# A helical minibinder against a DUF5675 domain-containing protein

The starting design was a 63-residue helical minibinder for which no reliable placement on its target could be modelled. That target was a DUF5675 domain-containing protein, possibly represented here by just one domain. All structures were computed, as was each verdict on whether a mutation strengthened, weakened or maintained binding; nothing was measured.

Target sequence: MKTVQIYRTWHDKSEPTSKQTLGFMTVQDEFGRPLFAGICMERGWVDNKKMVSCIPVGLYEIRLEKSPRFNRLLWEVYGVENRSECKFHAANYWFQLNGCIAPGQLLKDINKDGYYDVTNSRNTLNNFHAAMGNDTRAILHISNK

Starting binder: MEFDEPPTKEDKEVFILIAELNQLAIENGDVVPSMKRTIEMFDSGELTLAELQQMVAEAKAKK

A model of the two together, with the target as the first chain:
Amino acid sequence: MKTVQIYRTWHDKSEPTSKQTLGFMTVQDEFGRPLFAGICMERGWVDNKKMVSCIPVGLYEIRLEKSPRFNRLLWEVYGVENRSECKFHAANYWFQLNGCIAPGQLLKDINKDGYYDVTNSRNTLNNFHAAMGNDTRAILHISNK
Amino acid sequence: MEFDEPPTKEDKEVFILIAELNQLAIENGDVVPSMKRTIEMFDSGELTLAELQQMVAEAKAKK
Repeated sequence: MKTVQIYRTWHDKSEPTSKQTLGFMTVQDEFGRPLFAGICMERGWVDNKKMVSCIPVGLYEIRLEKSPRFNRLLWEVYGVENRSECKFHAANYWFQLNGCIAPGQLLKDINKDGYYDVTNSRNTLNNFHAAMGNDTRAILHISNK
Repeated sequence: MEFDEPPTKEDKEVFILIAELNQLAIENGDVVPSMKRTIEMFDSGELTLAELQQMVAEAKAKK
């Protein structure tokens, strides 16, 4: 089974609510061979609160599922306590992410809100899907720096 | 450990270069460095920004 790793390296500590987390995202095959590397963006950590927080660190199963919201197949994170609909999807800005994970390649303050945005998210998401090949299940490991 | 401050301009450049280096190594069929280890080397001073830039430039030249 392939492994997706998210290594969170920066966490926004703004008050009253942390808004953004940035990290690296990789895919490895069953032999540990790297298949994909990129950047990812998530919401800030707010005690796993629905609609505002990134999900907890740990190990999860992810499954390729049809997303009605996006009308396509997306990788969805399973087994998150008190959460649902946590997926990998394209987004450029932190506020688009209600617990989801946005892959990307560059950091830029596109909308000038003082937070870093990811660019090329759609293309990067497609490259992530390609790296997963024909698999429909994988392991996700999220850790902090 | 978590950062308490926003990434600096240099932090952003290092972050982008590490991801790029890893993706280029994958594309070139080279040994892919650990992103975690690379960040640790940068934080400790074992790896400089100039060295990282050179590594990326060399990886691009192989394409």

Each candidate was made from the best design so far, the incumbent, and compared with it. Mutations always refer to the binder.

## The middle of helix 1

The first candidate carried F15M and was predicted to bind more tightly than the start. The binder now took a defined position, with M15, on helix 1, lying against target strand residues L22, G23 and F24. Glycine leaves room on the face of a strand, and a flexible methionine may have settled there more easily than a rigid phenylalanine ring. This candidate became the incumbent.

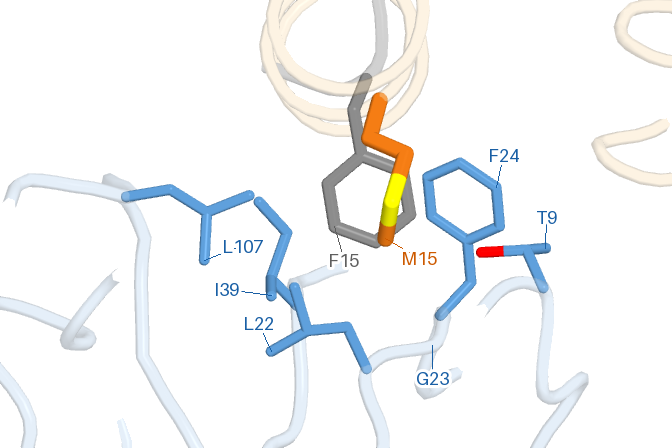
F15M, with the old side chain in gray, the new one in orange, and target residues including L22, G23 and F24 in blue. In every panel, a dashed line is a polar contact in that particular model; only those that persist from model to model count as bonds in the text.

With M15V at the same position, predicted binding weakened. Methionine had reached target L22, G23 and F24, whereas the valine variant could not be placed with any certainty. Valine is short, branches close to the backbone and is less comfortable in a helix, so being hydrophobic was apparently not enough. M15 stayed.

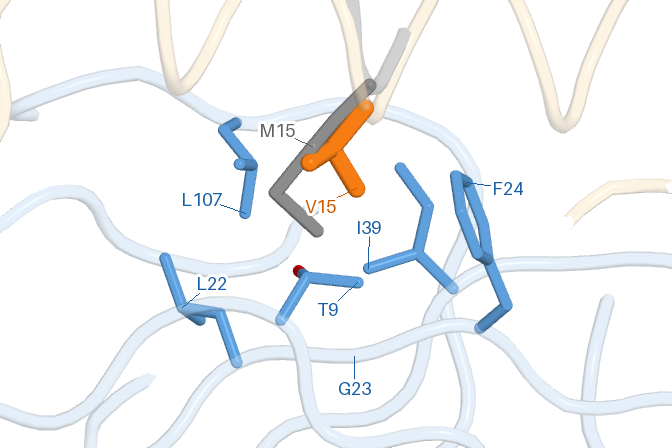
M15V beside target T9, L22, G23, F24, I39 and L107.

## Helix 2 and the loops

Pairing M35Q with I39L, both on helix 2, left predicted binding about the same. M35 had rested on target F24, T26 and A37, of which glutamine kept only F24. At position 39, isoleucine had met target Y7, T9 and F24, while leucine met T9 and K145. The mutations may each have mattered little, or their effects may have cancelled. The pair was set aside.

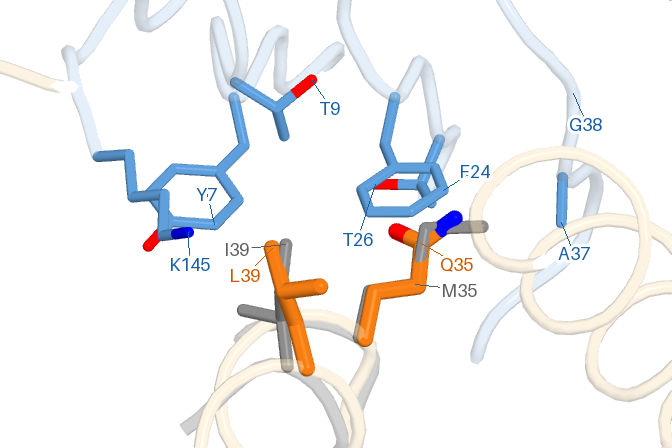
M35Q and I39L among target residues including Y7, T9, F24, T26, A37 and K145.

V32F, in the loop between the helices, was predicted to bind much like the incumbent. Valine had leaned on target P34, and the larger phenylalanine found no lasting partner. Since losing the contact cost nothing apparent, it probably contributed little. V32 was retained.

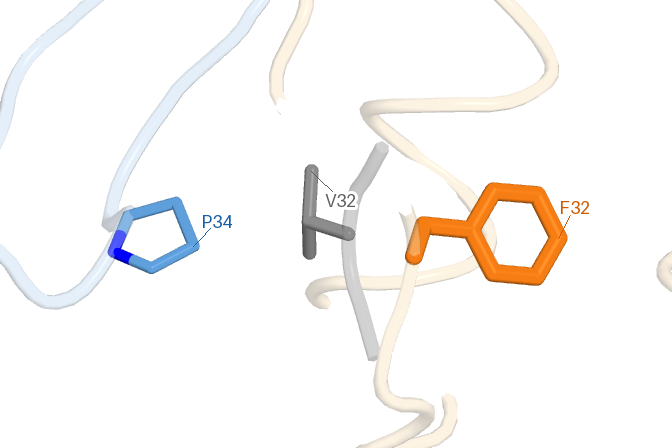
V32F and target P34.

At the N-terminus, M1F made no appreciable difference to computed affinity. Methionine had lain against target W45, whereas phenylalanine only grazed target H11. Such a change of partners without consequence suggested a loosely held chain end, and the incumbent stood.

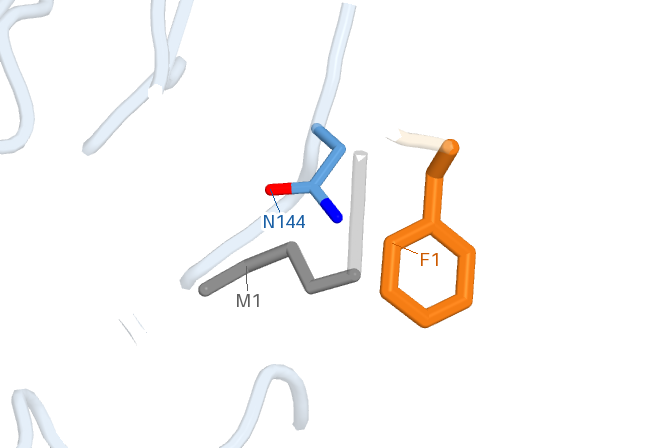
M1F with target N144, the old binder superimposed on the new pose.

## The helices across the target's strands

The candidate combining K12I on helix 1 with I39L on helix 2 was predicted to bind far more tightly. Position 12 lay against target Y116 both before and after, but isoleucine offered that ring a compact nonpolar surface in place of a long, charged chain. L39 kept the contacts with target T9 and F24 and exchanged Y7 for K145, while binder M15 gained target T9.

Better hydrophobic seating of both helices was a plausible explanation. Neither mutation could take the credit alone, because K12I was never tested by itself and I39L had previously come with M35Q. Both passed into the new incumbent.

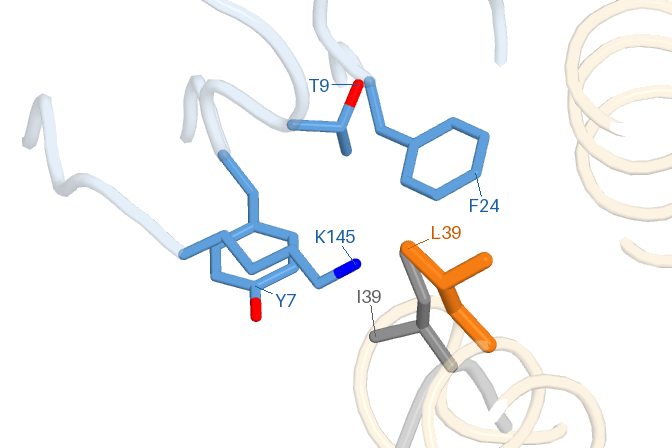
I39L with target Y7, T9, F24 and K145.

One turn along helix 1 from position 12, I16F left modelled binding essentially unchanged. Isoleucine had touched target L106, and phenylalanine extended this to Q105, while binder V32 lost target P34. Covering more of this strand with a larger hydrophobic group brought no net benefit, and the mutation was not kept.

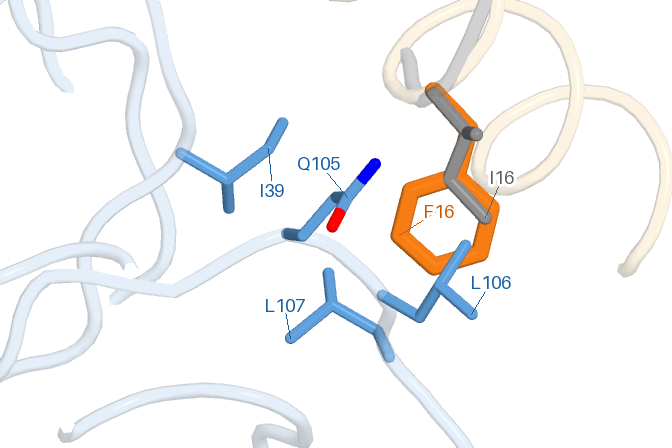
I16F near target I39, Q105, L106 and L107.

I26M, toward the far end of helix 1, was predicted to bind more weakly. Isoleucine had sat against target P34, L35 and F36; methionine retained all of them and added A37, so the contacts did not explain the loss. Perhaps the stiffer isoleucine fitted this patch without the cost of ordering a flexible chain. I26 remained.

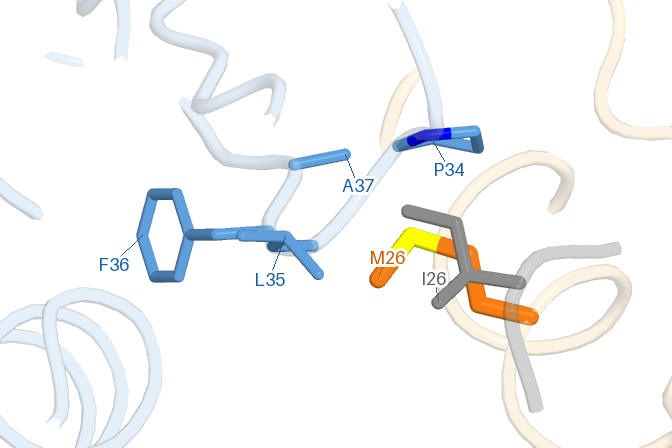
I26M alongside target P34, L35, F36 and A37.

Introducing D4Y and M15I together lowered the predicted affinity. In the N-terminal loop, D4 had brushed target K13, and tyrosine made no persistent contact. M15 had spanned target T9, L22, G23 and F24, whereas isoleucine met only F24 and I39. The earlier valine result made a short, branched residue at position 15 the likelier cause, although removing a negative charge near K13 could also have contributed. Both mutations were dropped.

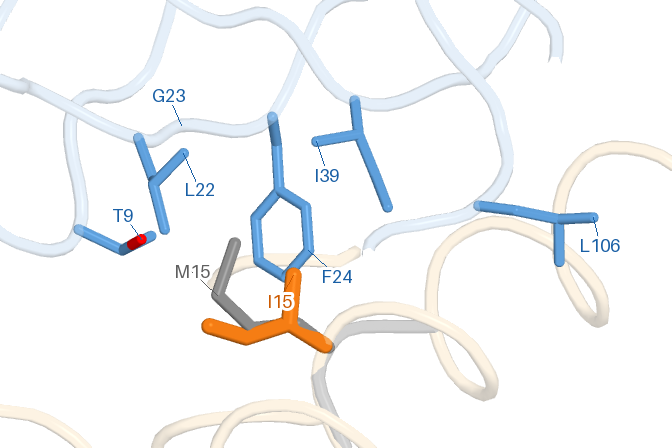
M15I with target T9, L22, G23, F24, I39 and L106.

## The N-terminal loop and the ends of helix 1

A candidate with M1F and D4N came out level with the incumbent in predicted binding. Position 1 had no stable partner as either residue, and asparagine skimmed target K13 just as aspartate had. The charge at position 4 therefore seemed to matter little in this background. Neither mutation was carried forward.

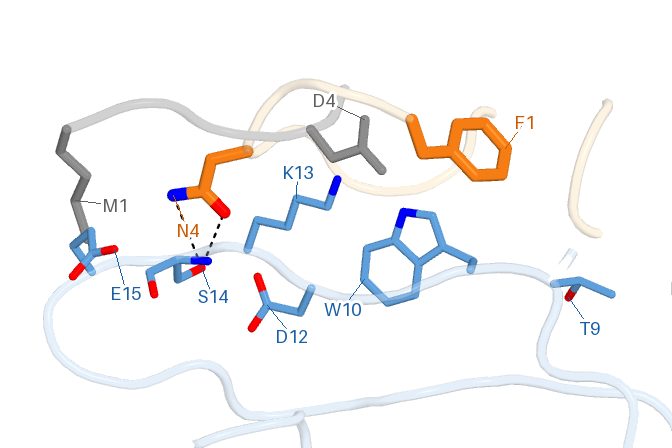
M1F and D4N near target T9, W10 and D12 through E15, with the old binder overlaid on the new pose.

I26Y gave a candidate predicted to bind far more weakly. Tyrosine still touched target P34 and L35 but lost F36, and binder V32 came away from P34. A bulky ring with a polar tip probably could not lie where isoleucine had. Taken with the methionine result, this pointed to a patch sensitive to side-chain shape, and isoleucine was kept.

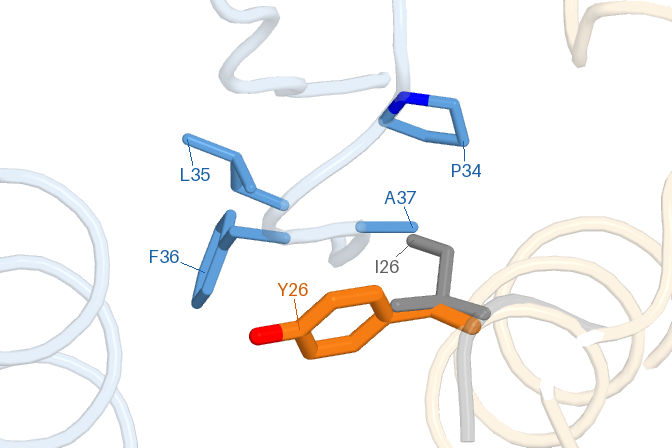
I26Y beside the target segment from P34 to A37.

For F3W, the expected affinity hardly moved. F3 had no settled contact in the incumbent, whereas tryptophan lay against target T9, W10, H11 and K145, with a hydrogen bond to H11 and a backbone hydrogen bond to K13. Those additions would have suggested a gain, so the contacts did not account for the outcome. Pinning down a mobile loop may have cost as much as it returned. F3 stayed in place.

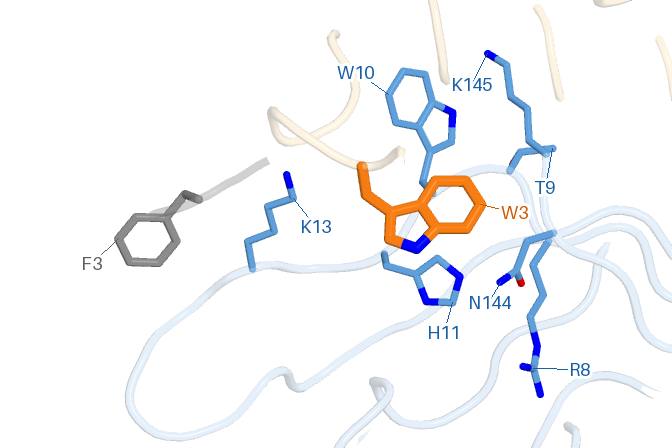
F3W with target residues including T9, W10, H11, K13 and K145, the old binder superimposed on the new pose.

K9R, near the start of helix 1, was predicted to bind about as tightly as the incumbent. Lysine and arginine each made only glancing contact with target Y116. The mutation preserved the positive charge at what looked like the rim of the interface, and it was not adopted.

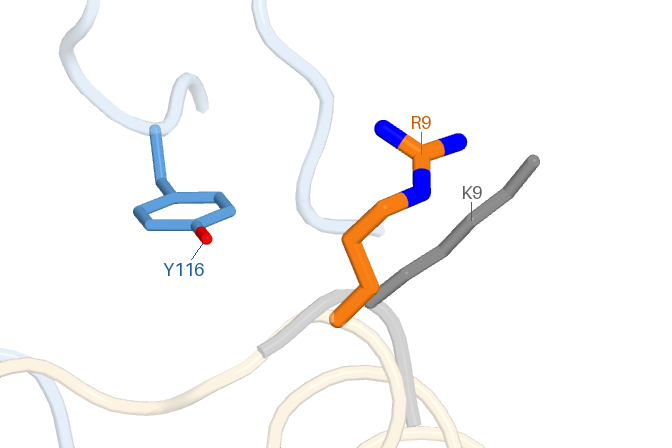
K9R and target Y116.

## Position 16 and the strand at target L106 and L107

With I16N, the binder was predicted to bind more tightly. Isoleucine had contacted target L106 alone; asparagine touched both L106 and L107 and formed a hydrogen bond to the L107 backbone. Binder M15 also gained target I39 and L107, while binder V32 lost P34.

An exposed strand backbone offers polar groups that an amide can satisfy and that neither isoleucine nor phenylalanine side chains can. This, perhaps with closer seating of M15, could explain why asparagine helped where added bulk had not. The candidate took over as incumbent.

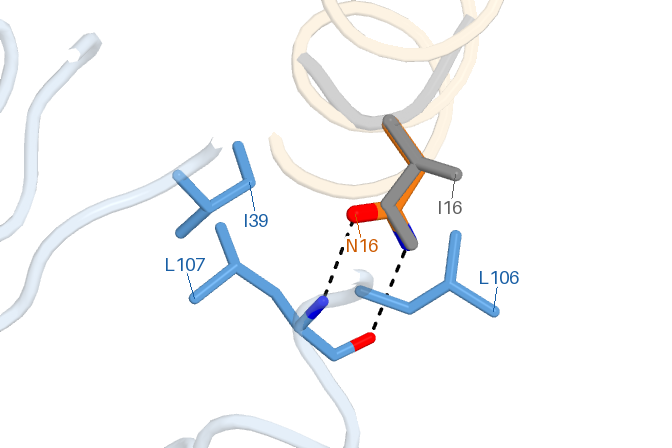
I16N with target I39, L106 and L107.

## The chain ends and position 38

E2S, in the N-terminal loop, raised the predicted affinity. Glutamate had made no consistent contact, and serine only brushed target T9 and W10. Next door, however, binder M1 now lay on target T9 and made a backbone hydrogen bond to K145, while binder M15 lost L22. The effect may have been indirect, with a small, uncharged residue letting the terminus approach the target. S2 was carried forward.

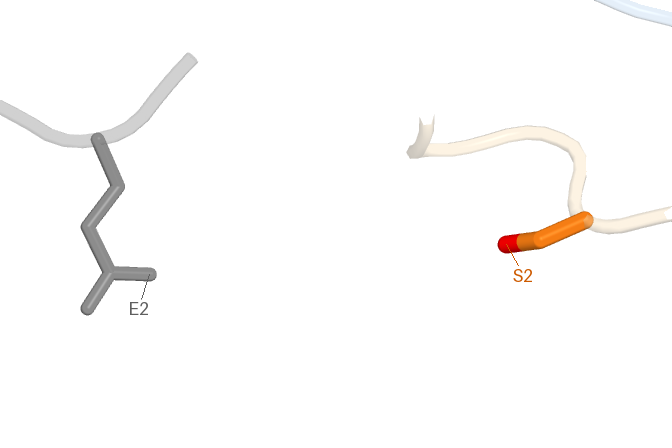
E2S, with the old binder overlaid on the new pose and no target residue near enough to draw.

The combination of T38S on helix 2 and K63Q at the C-terminus was predicted to bind more tightly. Neither position held a contact with the target before or after, and the contact gained lay elsewhere, between binder M35 and target T26. Serine might have adjusted helix 2 a turn away from M35, or losing a positive charge might have helped, but the contacts gave no firm explanation and the mutations were not separated. Both joined the incumbent.

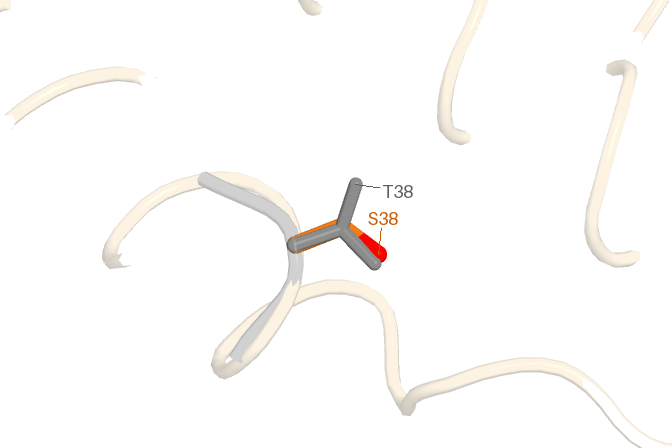
T38S, with no target residue near enough to draw.

## Around target A37 and T9

Q23I, on helix 1, preserved predicted binding at about the same level. Glutamine had hydrogen-bonded to the backbone of target A37, and isoleucine replaced that bond with nonpolar contact to the same residue. Binder A19 lost target G38, and binder M35 lost T26. The new packing may have compensated for these losses, but with no net gain Q23 was retained.

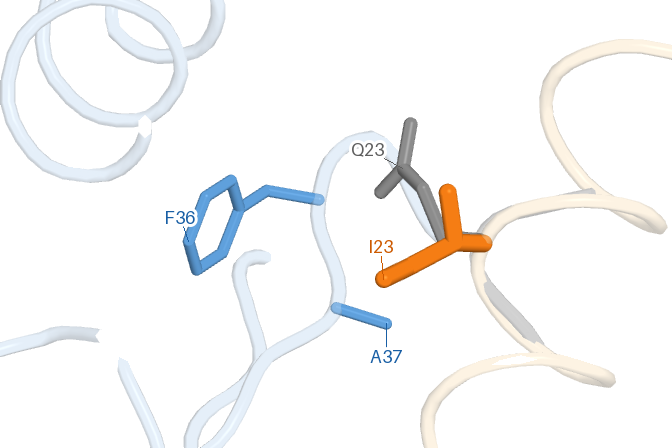
Q23I beside target F36 and A37.

F3I together with M35Q was predicted to bind neither more tightly nor more weakly to any clear degree. By now the incumbent's F3 lay against target R8, T9, W10, H11, N144 and K145. Isoleucine kept all but K145 and made backbone-to-backbone hydrogen bonds with T9 and H11, while binder P6 gained target W10.

On helix 2, glutamine kept methionine's contacts with target F24 and A37, traded packing against T26 for a hydrogen bond to it, and also bonded to the backbone of target M25. Polar groups must give up water to make such bonds, which may be why they brought no overall advantage. The incumbent was unchanged.

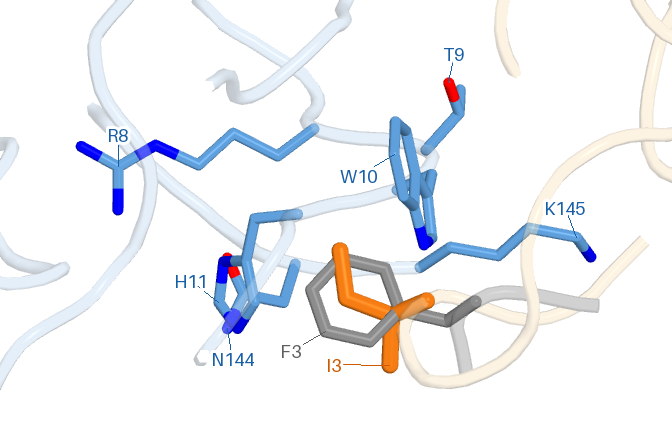
F3I among target R8, T9, W10, H11, N144 and K145.

## The interface as a whole

The best design was the candidate that added T38S and K63Q to the retained F15M, K12I, I39L, I16N and E2S. It was predicted to bind far more tightly than the start, and its interface was modelled with confidence.

Final binder: MSFDEPPTKEDIEVMNLIAELNQLAIENGDVVPSMKRSLEMFDSGELTLAELQQMVAEAKAKQ

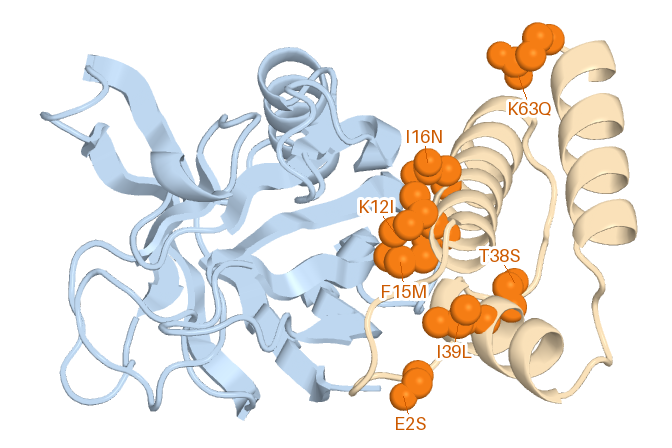
The whole final complex, with the target in pale blue, the binder in pale orange, and side chains that differ from the start as orange spheres.

The predictions favored a helix laid across the target's strands, with side chains matched closely to the local surface. At its center, binder position 15 did best with a long, flexible methionine reaching over target G23 toward T9, F24, I39 and L107. Position 16 favored asparagine, a small amide able to bond to the target L107 backbone, and position 26 favored a compact, branched isoleucine against target P34, L35 and F36. Aliphatic residues at positions 12 and 39 were favored as a pair, with I12 against target L107 and Y116, and L39 against target T9, F24 and K145.

Around this core, binder I18 and M35 covered target F24, binder F3 lay along the target strand from R8 to H11, and binder D4 and D43 formed salt bridges with target K13 and K145, respectively. None of these was shown to be essential, and position 23 accepted either glutamine or isoleucine. The predictions also favored serine at position 2, and S38 together with Q63, despite little or no direct contact.

The choices to avoid, on these predictions, were phenylalanine or short, branched residues at position 15, and methionine or especially tyrosine at position 26. Larger aromatic residues in the loops brought no computed benefit, even when they added contacts. What the models favored for this target was a well-fitted, largely aliphatic core, with a polar side chain where the target's backbone offered a partner.